The target is the capsid protein of Cacao yellow mosaic virus.

Target sequence: MSSDLILAPQPLINTKASELPSQSGSPPPEIVYPFQFTIASLGVEPTADFVSIAAQAAITAYTSLYRHAILTDLQAIIHPNGYAPAFPTSVALAWVPYNSTATAAKILDVFGGQEFCVGGSINSTSPIIVPCPLTNINPIIKDSVTYTDTPKLLIYSTAPSYSTSATCTLTIRGKVRLHSPLLSSSSS

Starting minibinder sequence: GEAERRYLEELDRFSREERPEIYERYQRIDRAMGLNPADDEAWNRLAAAMIAVQFEMYELFLERYPEVVEAYLEEDR

The two are predicted to dock like this:
Amino acid sequence: MSSDLILAPQPLINTKASELPSQSGSPPPEIVYPFQFTIASLGVEPTADFVSIAAQAAITAYTSLYRHAILTDLQAIIHPNGYAPAFPTSVALAWVPYNSTATAAKILDVFGGQEFCVGGSINSTSPIIVPCPLTNINPIIKDSVTYTDTPKLLIYSTAPSYSTSATCTLTIRGKVRLHSPLLSSSSS
Amino acid sequence: GEAERRYLEELDRFSREERPEIYERYQRIDRAMGLNPADDEAWNRLAAAMIAVQFEMYELFLERYPEVVEAYLEEDR
């Protein structure tokens, strides 16, 4: 028997980078925090929704500790599962500024809006990565002013096939650079 | 302000010149994350490694140049 059996030497501690334990004591004055969190399970019911990135608990847990927070990477990922080949799912996504009046039902009317047919007998079941264009949508979550044009993801999915289980998961990944901490310690 | 700029400049110099082995680990992790692994568990392992390497560098910098860190924290008060 080969000794190639792969053991996870310890469980994966976190399913999302933004949920990693904070170090005790004062946070570093500057840090890049990677994050990942799940925002939807799709394929059972029609979905029309949006997600404001700056408002997510996984993000605010760290941005509340710093004066400045800037997204340096941001993407949505569609993860098909084992049901996707039998139950294709239509998923439409668009990245827009938070103050955009665009609606999920009209994603294909939005510049950069895309629709994917996930699964089925003809479509790939590989994950689909949809990057946010941070050159066009304000990456600055926080500084000395409040911004209303930070990233928002519009989500529209129809479920024309009747699956009793979700066929894909939608996650958000990225990195946020944090600096200028609000909690300072004086060591006089 | 001035203390923040000094902190960022000195930390960057410290990383590249005094602890290049830790800086190279950070760069390798960052590049691996930039390849955008489809596996969520792979991403989370890289994320944990990125946080850990940054804390390692920060703790060494704080030990070596505490006055730079303290000046920044005073400016931010």

All structures and outcomes described here are computed predictions rather than measurements, and real binding may differ.

## Step 1: W43L

With W43L, predicted binding weakens sharply. In the starting design, W43 on binder helix 3 lies against target Q36 and R173 and forms a hydrogen bond to the backbone of target F35. Leucine is also hydrophobic, but it has neither the broad ring nor the hydrogen-bond donor, and the variant cannot be placed on the target with confidence. The starting sequence remains the working design.

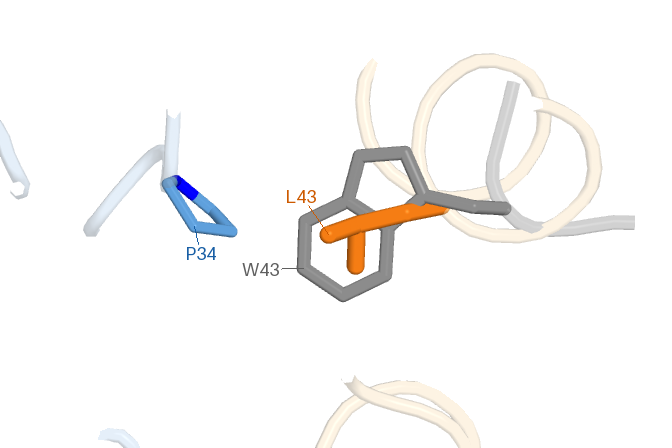
W43L near target P34, with the old binder laid onto the new pose, the old side chain gray, the new one orange and the target residue blue. These views use one predicted model apiece and draw its polar contacts as dashes; a bond that most other predictions lack is treated as absent in the text.

## Step 2: W43Q

If we introduce W43Q, we can expect much looser binding. Glutamine could in principle donate a hydrogen bond to the target F35 backbone, yet again no reliable binding arrangement emerges. Neither a smaller hydrophobic group nor a flexible donor stands in for tryptophan, which suggests that the site needs its large, flat ring, perhaps together with its donor. W43 stays.

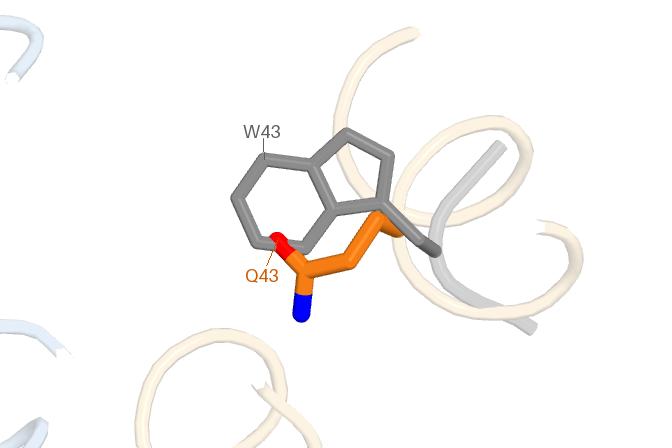
W43Q, with the old binder laid onto the new pose and no target residue close enough to be drawn.

## Step 3: A38G

The binder is altered by A38G, and its predicted grip on the target is greatly loosened. A38, in the binder loop between helices 2 and 3, rests on target P127 while its backbone forms a hydrogen bond with target R173. Glycine only grazes target H79 and R173. The binder shifts, and distant contacts disappear, including binder L8 with target E30 and binder M50 with target K175. Losing the methyl group may leave this loop with too little packing to hold it in place. The substitution is dropped.

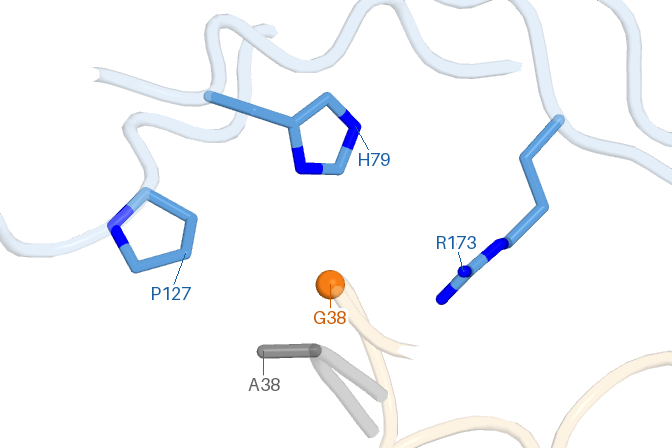
A38G with target H79, P127 and R173.

## Step 4: Q54F and R77T

When Q54F and R77T are applied, contact with the target is expected to weaken. Q54 on binder helix 3 lies along target strand residues I31 and V32 and forms a hydrogen bond to the V32 backbone. Phenylalanine keeps the packing but cannot make that bond. At the binder's C terminus, R77 only skims target R67 and S184, whereas T77 settles against target L183 in a shifted pose. The missing hydrogen bond is a plausible cause, although the substitutions are not tested separately. Neither is kept.

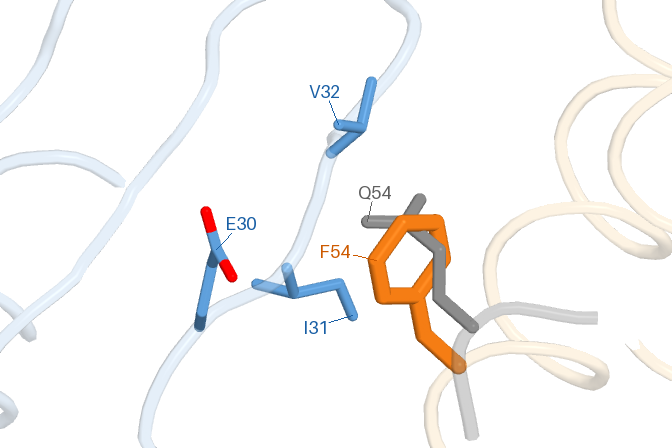
Q54F beside target E30, I31 and V32.

## Step 5: D40Y and D76F

The variant carrying D40Y and D76F is set against the working design, and its computed binding is far inferior. D40 on binder helix 3 makes a salt bridge with target R173 and a hydrogen bond with target Q36. D76 on helix 4 bonds to target S180 and, through its own backbone, to target R67. With bulky, uncharged rings at both polar sites, there is no dependable pose from which to read new contacts. Loss of the salt bridge may matter, but either substitution could be responsible, and both are discarded.

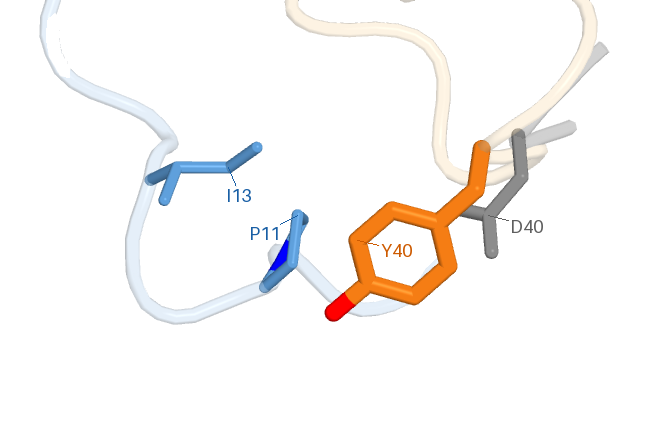
D40Y with target P11 and I13, the old binder superimposed on the new pose.

## Step 6: P37L and A38G

With P37L and A38G, the predicted affinity stays about where it was. Binder P37 offers only a backbone hydrogen bond to target R173. Leucine preserves it and adds packing against target Q75 and I129, while G38 again makes little contact and the pose moves.

Since A38G alone is so costly, leucine appears to compensate, perhaps by giving the loop another nonpolar foothold. The pair brings no net gain, so the working design is unchanged.

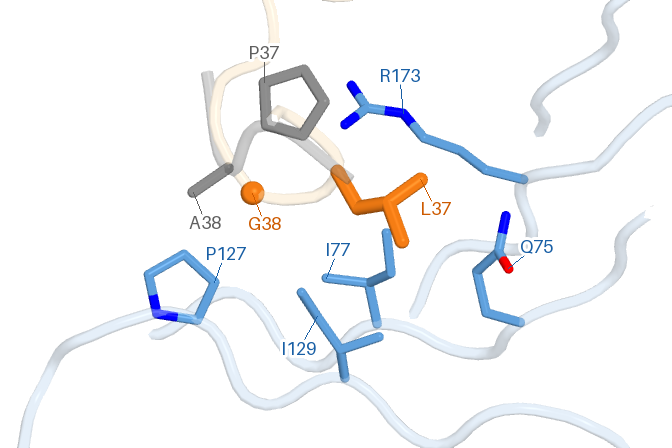
P37L and A38G with target Q75, I77, P127, I129 and R173, the old binder laid onto the new pose.

## Step 7: F55Y

With F55Y, predicted binding improves. F55 on binder helix 3 sits against target P28 and I31. Tyrosine retains both contacts and also reaches target P21. Aromatic rings pack well against prolines, and the added hydroxyl may suit the partly exposed edge of this target loop, although no hydrogen bond is seen for it. F55Y enters the working design.

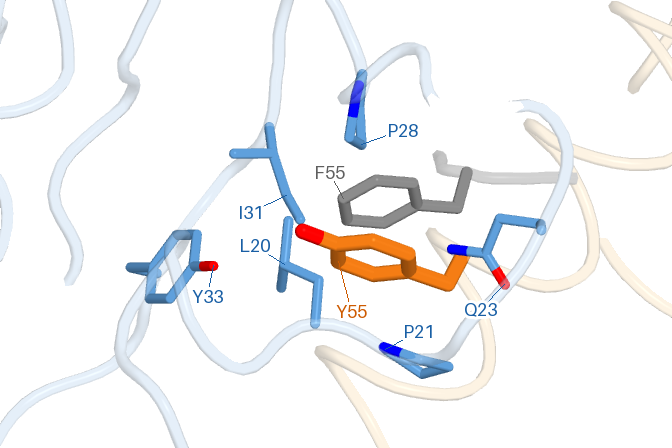
F55Y among target L20, P21, Q23, P28, I31 and Y33.

## Step 8: D76S

If we introduce D76S, we can expect tighter binding. In the working design, D76 on helix 4 forms a salt bridge with target R67 and both touches and hydrogen-bonds to target S180. Serine instead bonds to R67 through its backbone and nestles against target P181. As the binder shifts, its D40 gains a salt bridge with target R173 and its Y72 meets S180, while Y55 leaves target P21.

A smaller residue here may let the whole binder seat better, outweighing the local loss of a charge pair. D76S is carried forward.

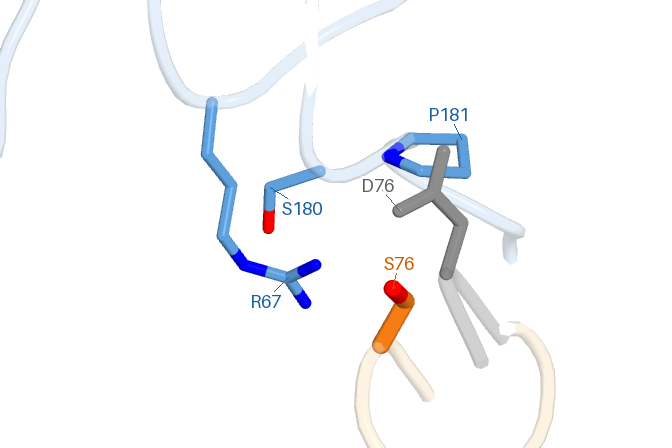
D76S with target R67, S180 and P181.

## Step 9: N44S and A48E

The binder is altered by N44S and A48E, and its modelled grip remains much as it was. Both positions are on helix 3. N44 lies against target T15, whereas serine merely brushes target Q36. A48 has no consistent partner, and glutamate reaches target K16, though without a salt bridge. The shifted binder gains contacts with target L12 and I13 but loses others with P27 and P181, so gains and losses may cancel. The pair is not adopted.

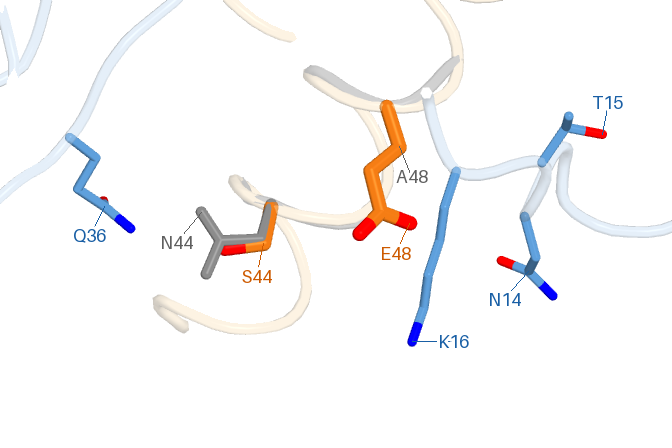
N44S and A48E with target N14, T15, K16 and Q36, the old binder overlaid on the new pose.

## Step 10: N44L

When N44L is applied, binding is predicted to persist essentially unchanged. Leucine gives up the contact of binder N44 with target T15 and scarcely reaches target Q36. Elsewhere, contacts appear near the target's N terminus as packing against target S180 and P181 is lost. The asparagine seems dispensable, and a hydrophobic replacement finds little to rest on. The working design keeps N44.

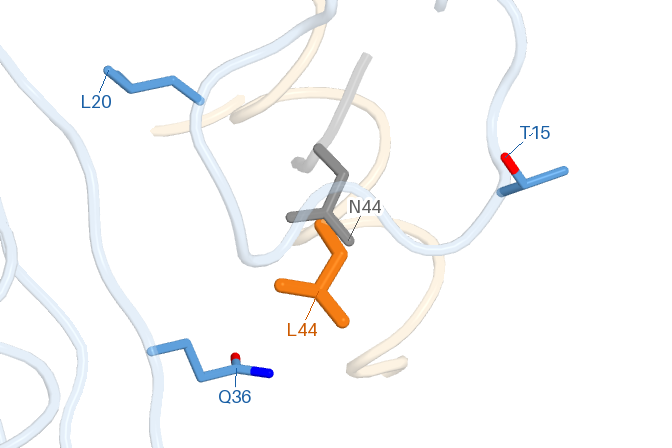
N44L with target T15, L20 and Q36.

## Step 11: P37N

Set against the working design, the P37N variant shows inferior predicted binding. Asparagine keeps the binder loop's backbone bond to target R173, adds a hydrogen bond to target S2 and touches target I6. However, the pose changes, and binder N36 loses its bond to target Q75, Q54 its packing with target V32, and Y55 its contact with target P27. New contacts at the target's N terminus apparently do not repay these losses. P37 is retained.

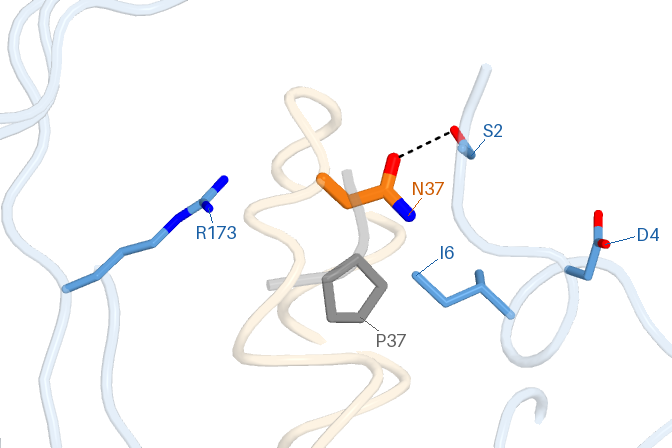
P37N with target S2, D4, I6 and R173.

## Step 12: N44S and M50F

With N44S and M50F, the computed affinity stays roughly level. On binder helix 3, S44 trades the asparagine's contact with target T15 for packing against target L12 and a hydrogen bond to target Q36. F50 covers target P34 and K175, as methionine does, and extends to V32. The binder moves, losing the bond from its N36 to target Q75 and the contact of its Y55 with target P27. A ring seems to be tolerated at position 50 without clear benefit, and the pair is set aside.

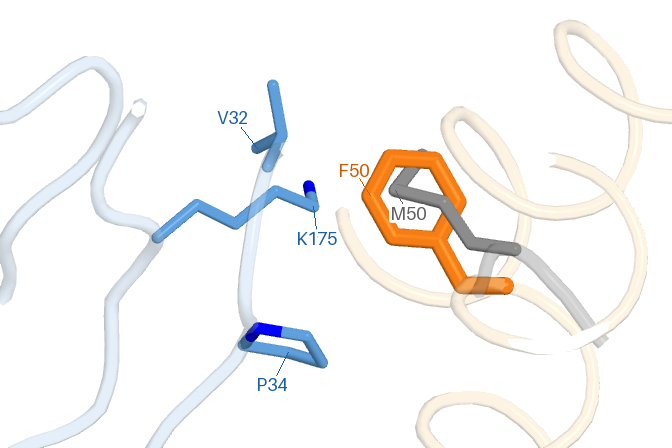
M50F against target V32, P34 and K175.

## Step 13: P37I and N44S

With P37I and N44S, predicted binding improves slightly. Isoleucine keeps the binder loop's backbone bond to target R173 and adds packing against target Q75, I129 and R173. S44 exchanges the contact with target T15 for a hydrogen bond to target Q36. In the adjusted pose, binder A38 also reaches I129, while binder N36 lets go of Q75 and I129.

The nonpolar packing recalls that of leucine in step 6, and earlier pairs containing N44S are neutral. This hints at a role for isoleucine without isolating it. Both substitutions join the working design.

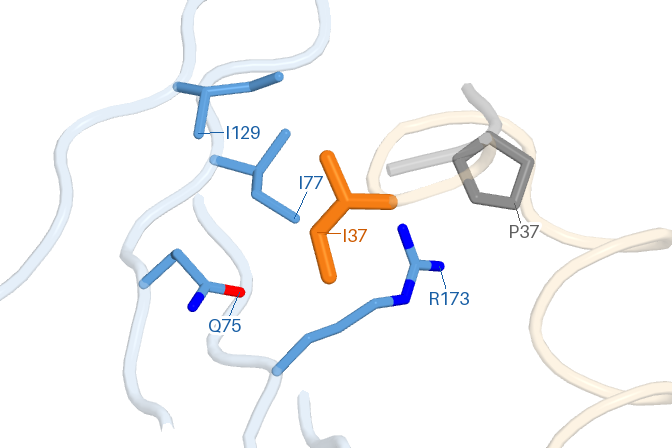
P37I with target Q75, I77, I129 and R173, the old binder laid onto the new pose.

## Step 14: I37P and Y55F

If we introduce I37P and Y55F, we can expect looser binding. Both restore starting residues. Proline keeps the backbone bond to target R173 but forfeits the isoleucine's packing. F55 still lies on target P28 and I31, exchanging Q23 and P27 for L12, L20 and P21 as the pose shifts. The decline agrees with steps 7 and 13, though the share of each reversal is unknown. I37 and Y55 stay.

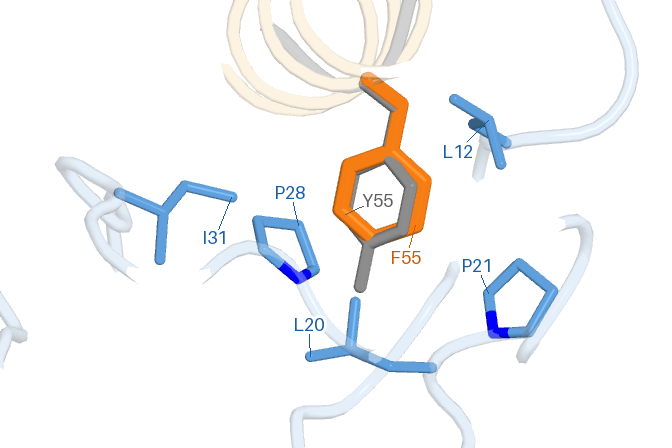
Y55F with target L12, L20, P21, P28 and I31, the old binder superimposed on the new pose.

## Step 15: A52K

The binder is altered by A52K, and its predicted grip is left about the same. A52 on helix 3 touches target P21, whereas the longer lysine meets target P9 and forms no salt bridge. The repositioned binder gains a backbone hydrogen bond between its S44 and target L12, but loses contacts of its A38 with target I129 and its Y55 with target P27. Position 52 appears able to accommodate a long, charged side chain without profiting from it. Alanine is kept.

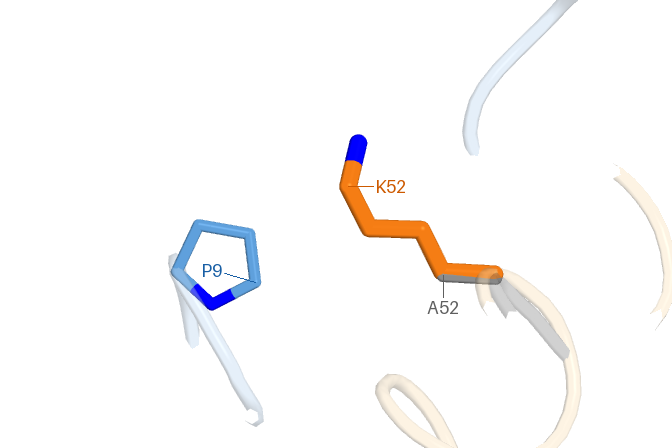
A52K with target P9, the old binder overlaid on the new pose.

## Step 16: Y58L and Y72Q

When Y58L and Y72Q are applied, contact with the target is expected to weaken greatly. Y58 on binder helix 3 spans target P28 and P29, while Y72 on helix 4 lies against target P29 and S180 and bonds to the S180 backbone. Leucine retains only P28, and glutamine touches and hydrogen-bonds only to S180. Target P29 thus loses both rings, and the binder shifts enough to disturb its distant I37. Aromatic packing around this proline is probably important, although the two effects cannot be separated. Both tyrosines remain.

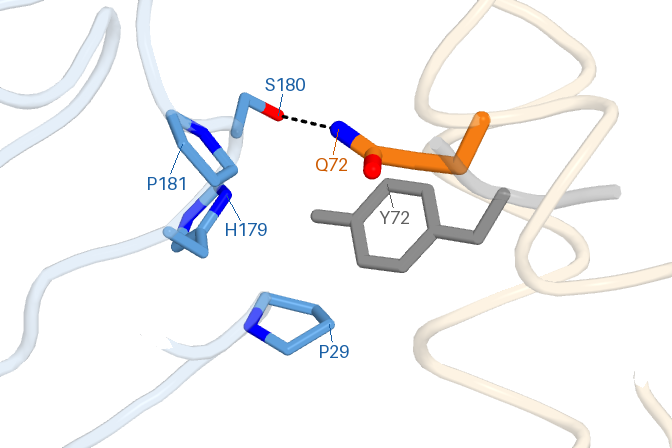
Y72Q with target P29, H179, S180 and P181.

## The final design and what the target favors

The best design is the one from step 13. It carries P37I, N44S, F55Y and D76S, and is predicted to bind far better than the start, through a confidently modelled interface.

Final sequence: GEAERRYLEELDRFSREERPEIYERYQRIDRAMGLNIADDEAWSRLAAAMIAVQYEMYELFLERYPEVVEAYLEESR

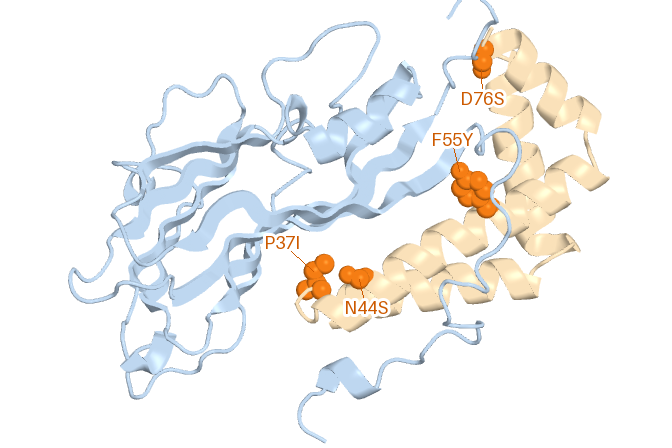
The whole final complex, with the target pale blue, the binder pale orange and the side chains that differ from the start as orange spheres.

The predictions favor a binder that lays helix 3 along the target strand from I31 to Q36, combining packing with hydrogen bonds. Tryptophan at binder position 43 is the clearest requirement. Around it, the favored design has aspartate at 40 paired with target R173, hydrophobic residues at 47, 50 and 51 over target P34, and glutamine at 54 bonded to the target V32 backbone. The evidence for binder D40 and Q54 comes only from paired substitutions.

Against the target's prolines P27 to P29, the predictions favor aromatic rings: tyrosine over phenylalanine at binder position 55, and tyrosines at 58 and 72, judged together. The binder loop fares best with a branched hydrophobic residue at 37 and alanine at 38, both facing target I129. Serine is preferred to aspartate at binder position 76, beside target R67 and P181, while binder positions 44, 48 and 52 seem tolerant.

The predictions disfavor leucine or glutamine at binder position 43, asparagine at 37, and glycine at 38 without added packing next door. They also disfavor bulky rings at both 40 and 76, and removing both the 58 and 72 rings. Extra contacts near the target's N terminus often appear without any predicted gain, so they are a poor guide to a better design.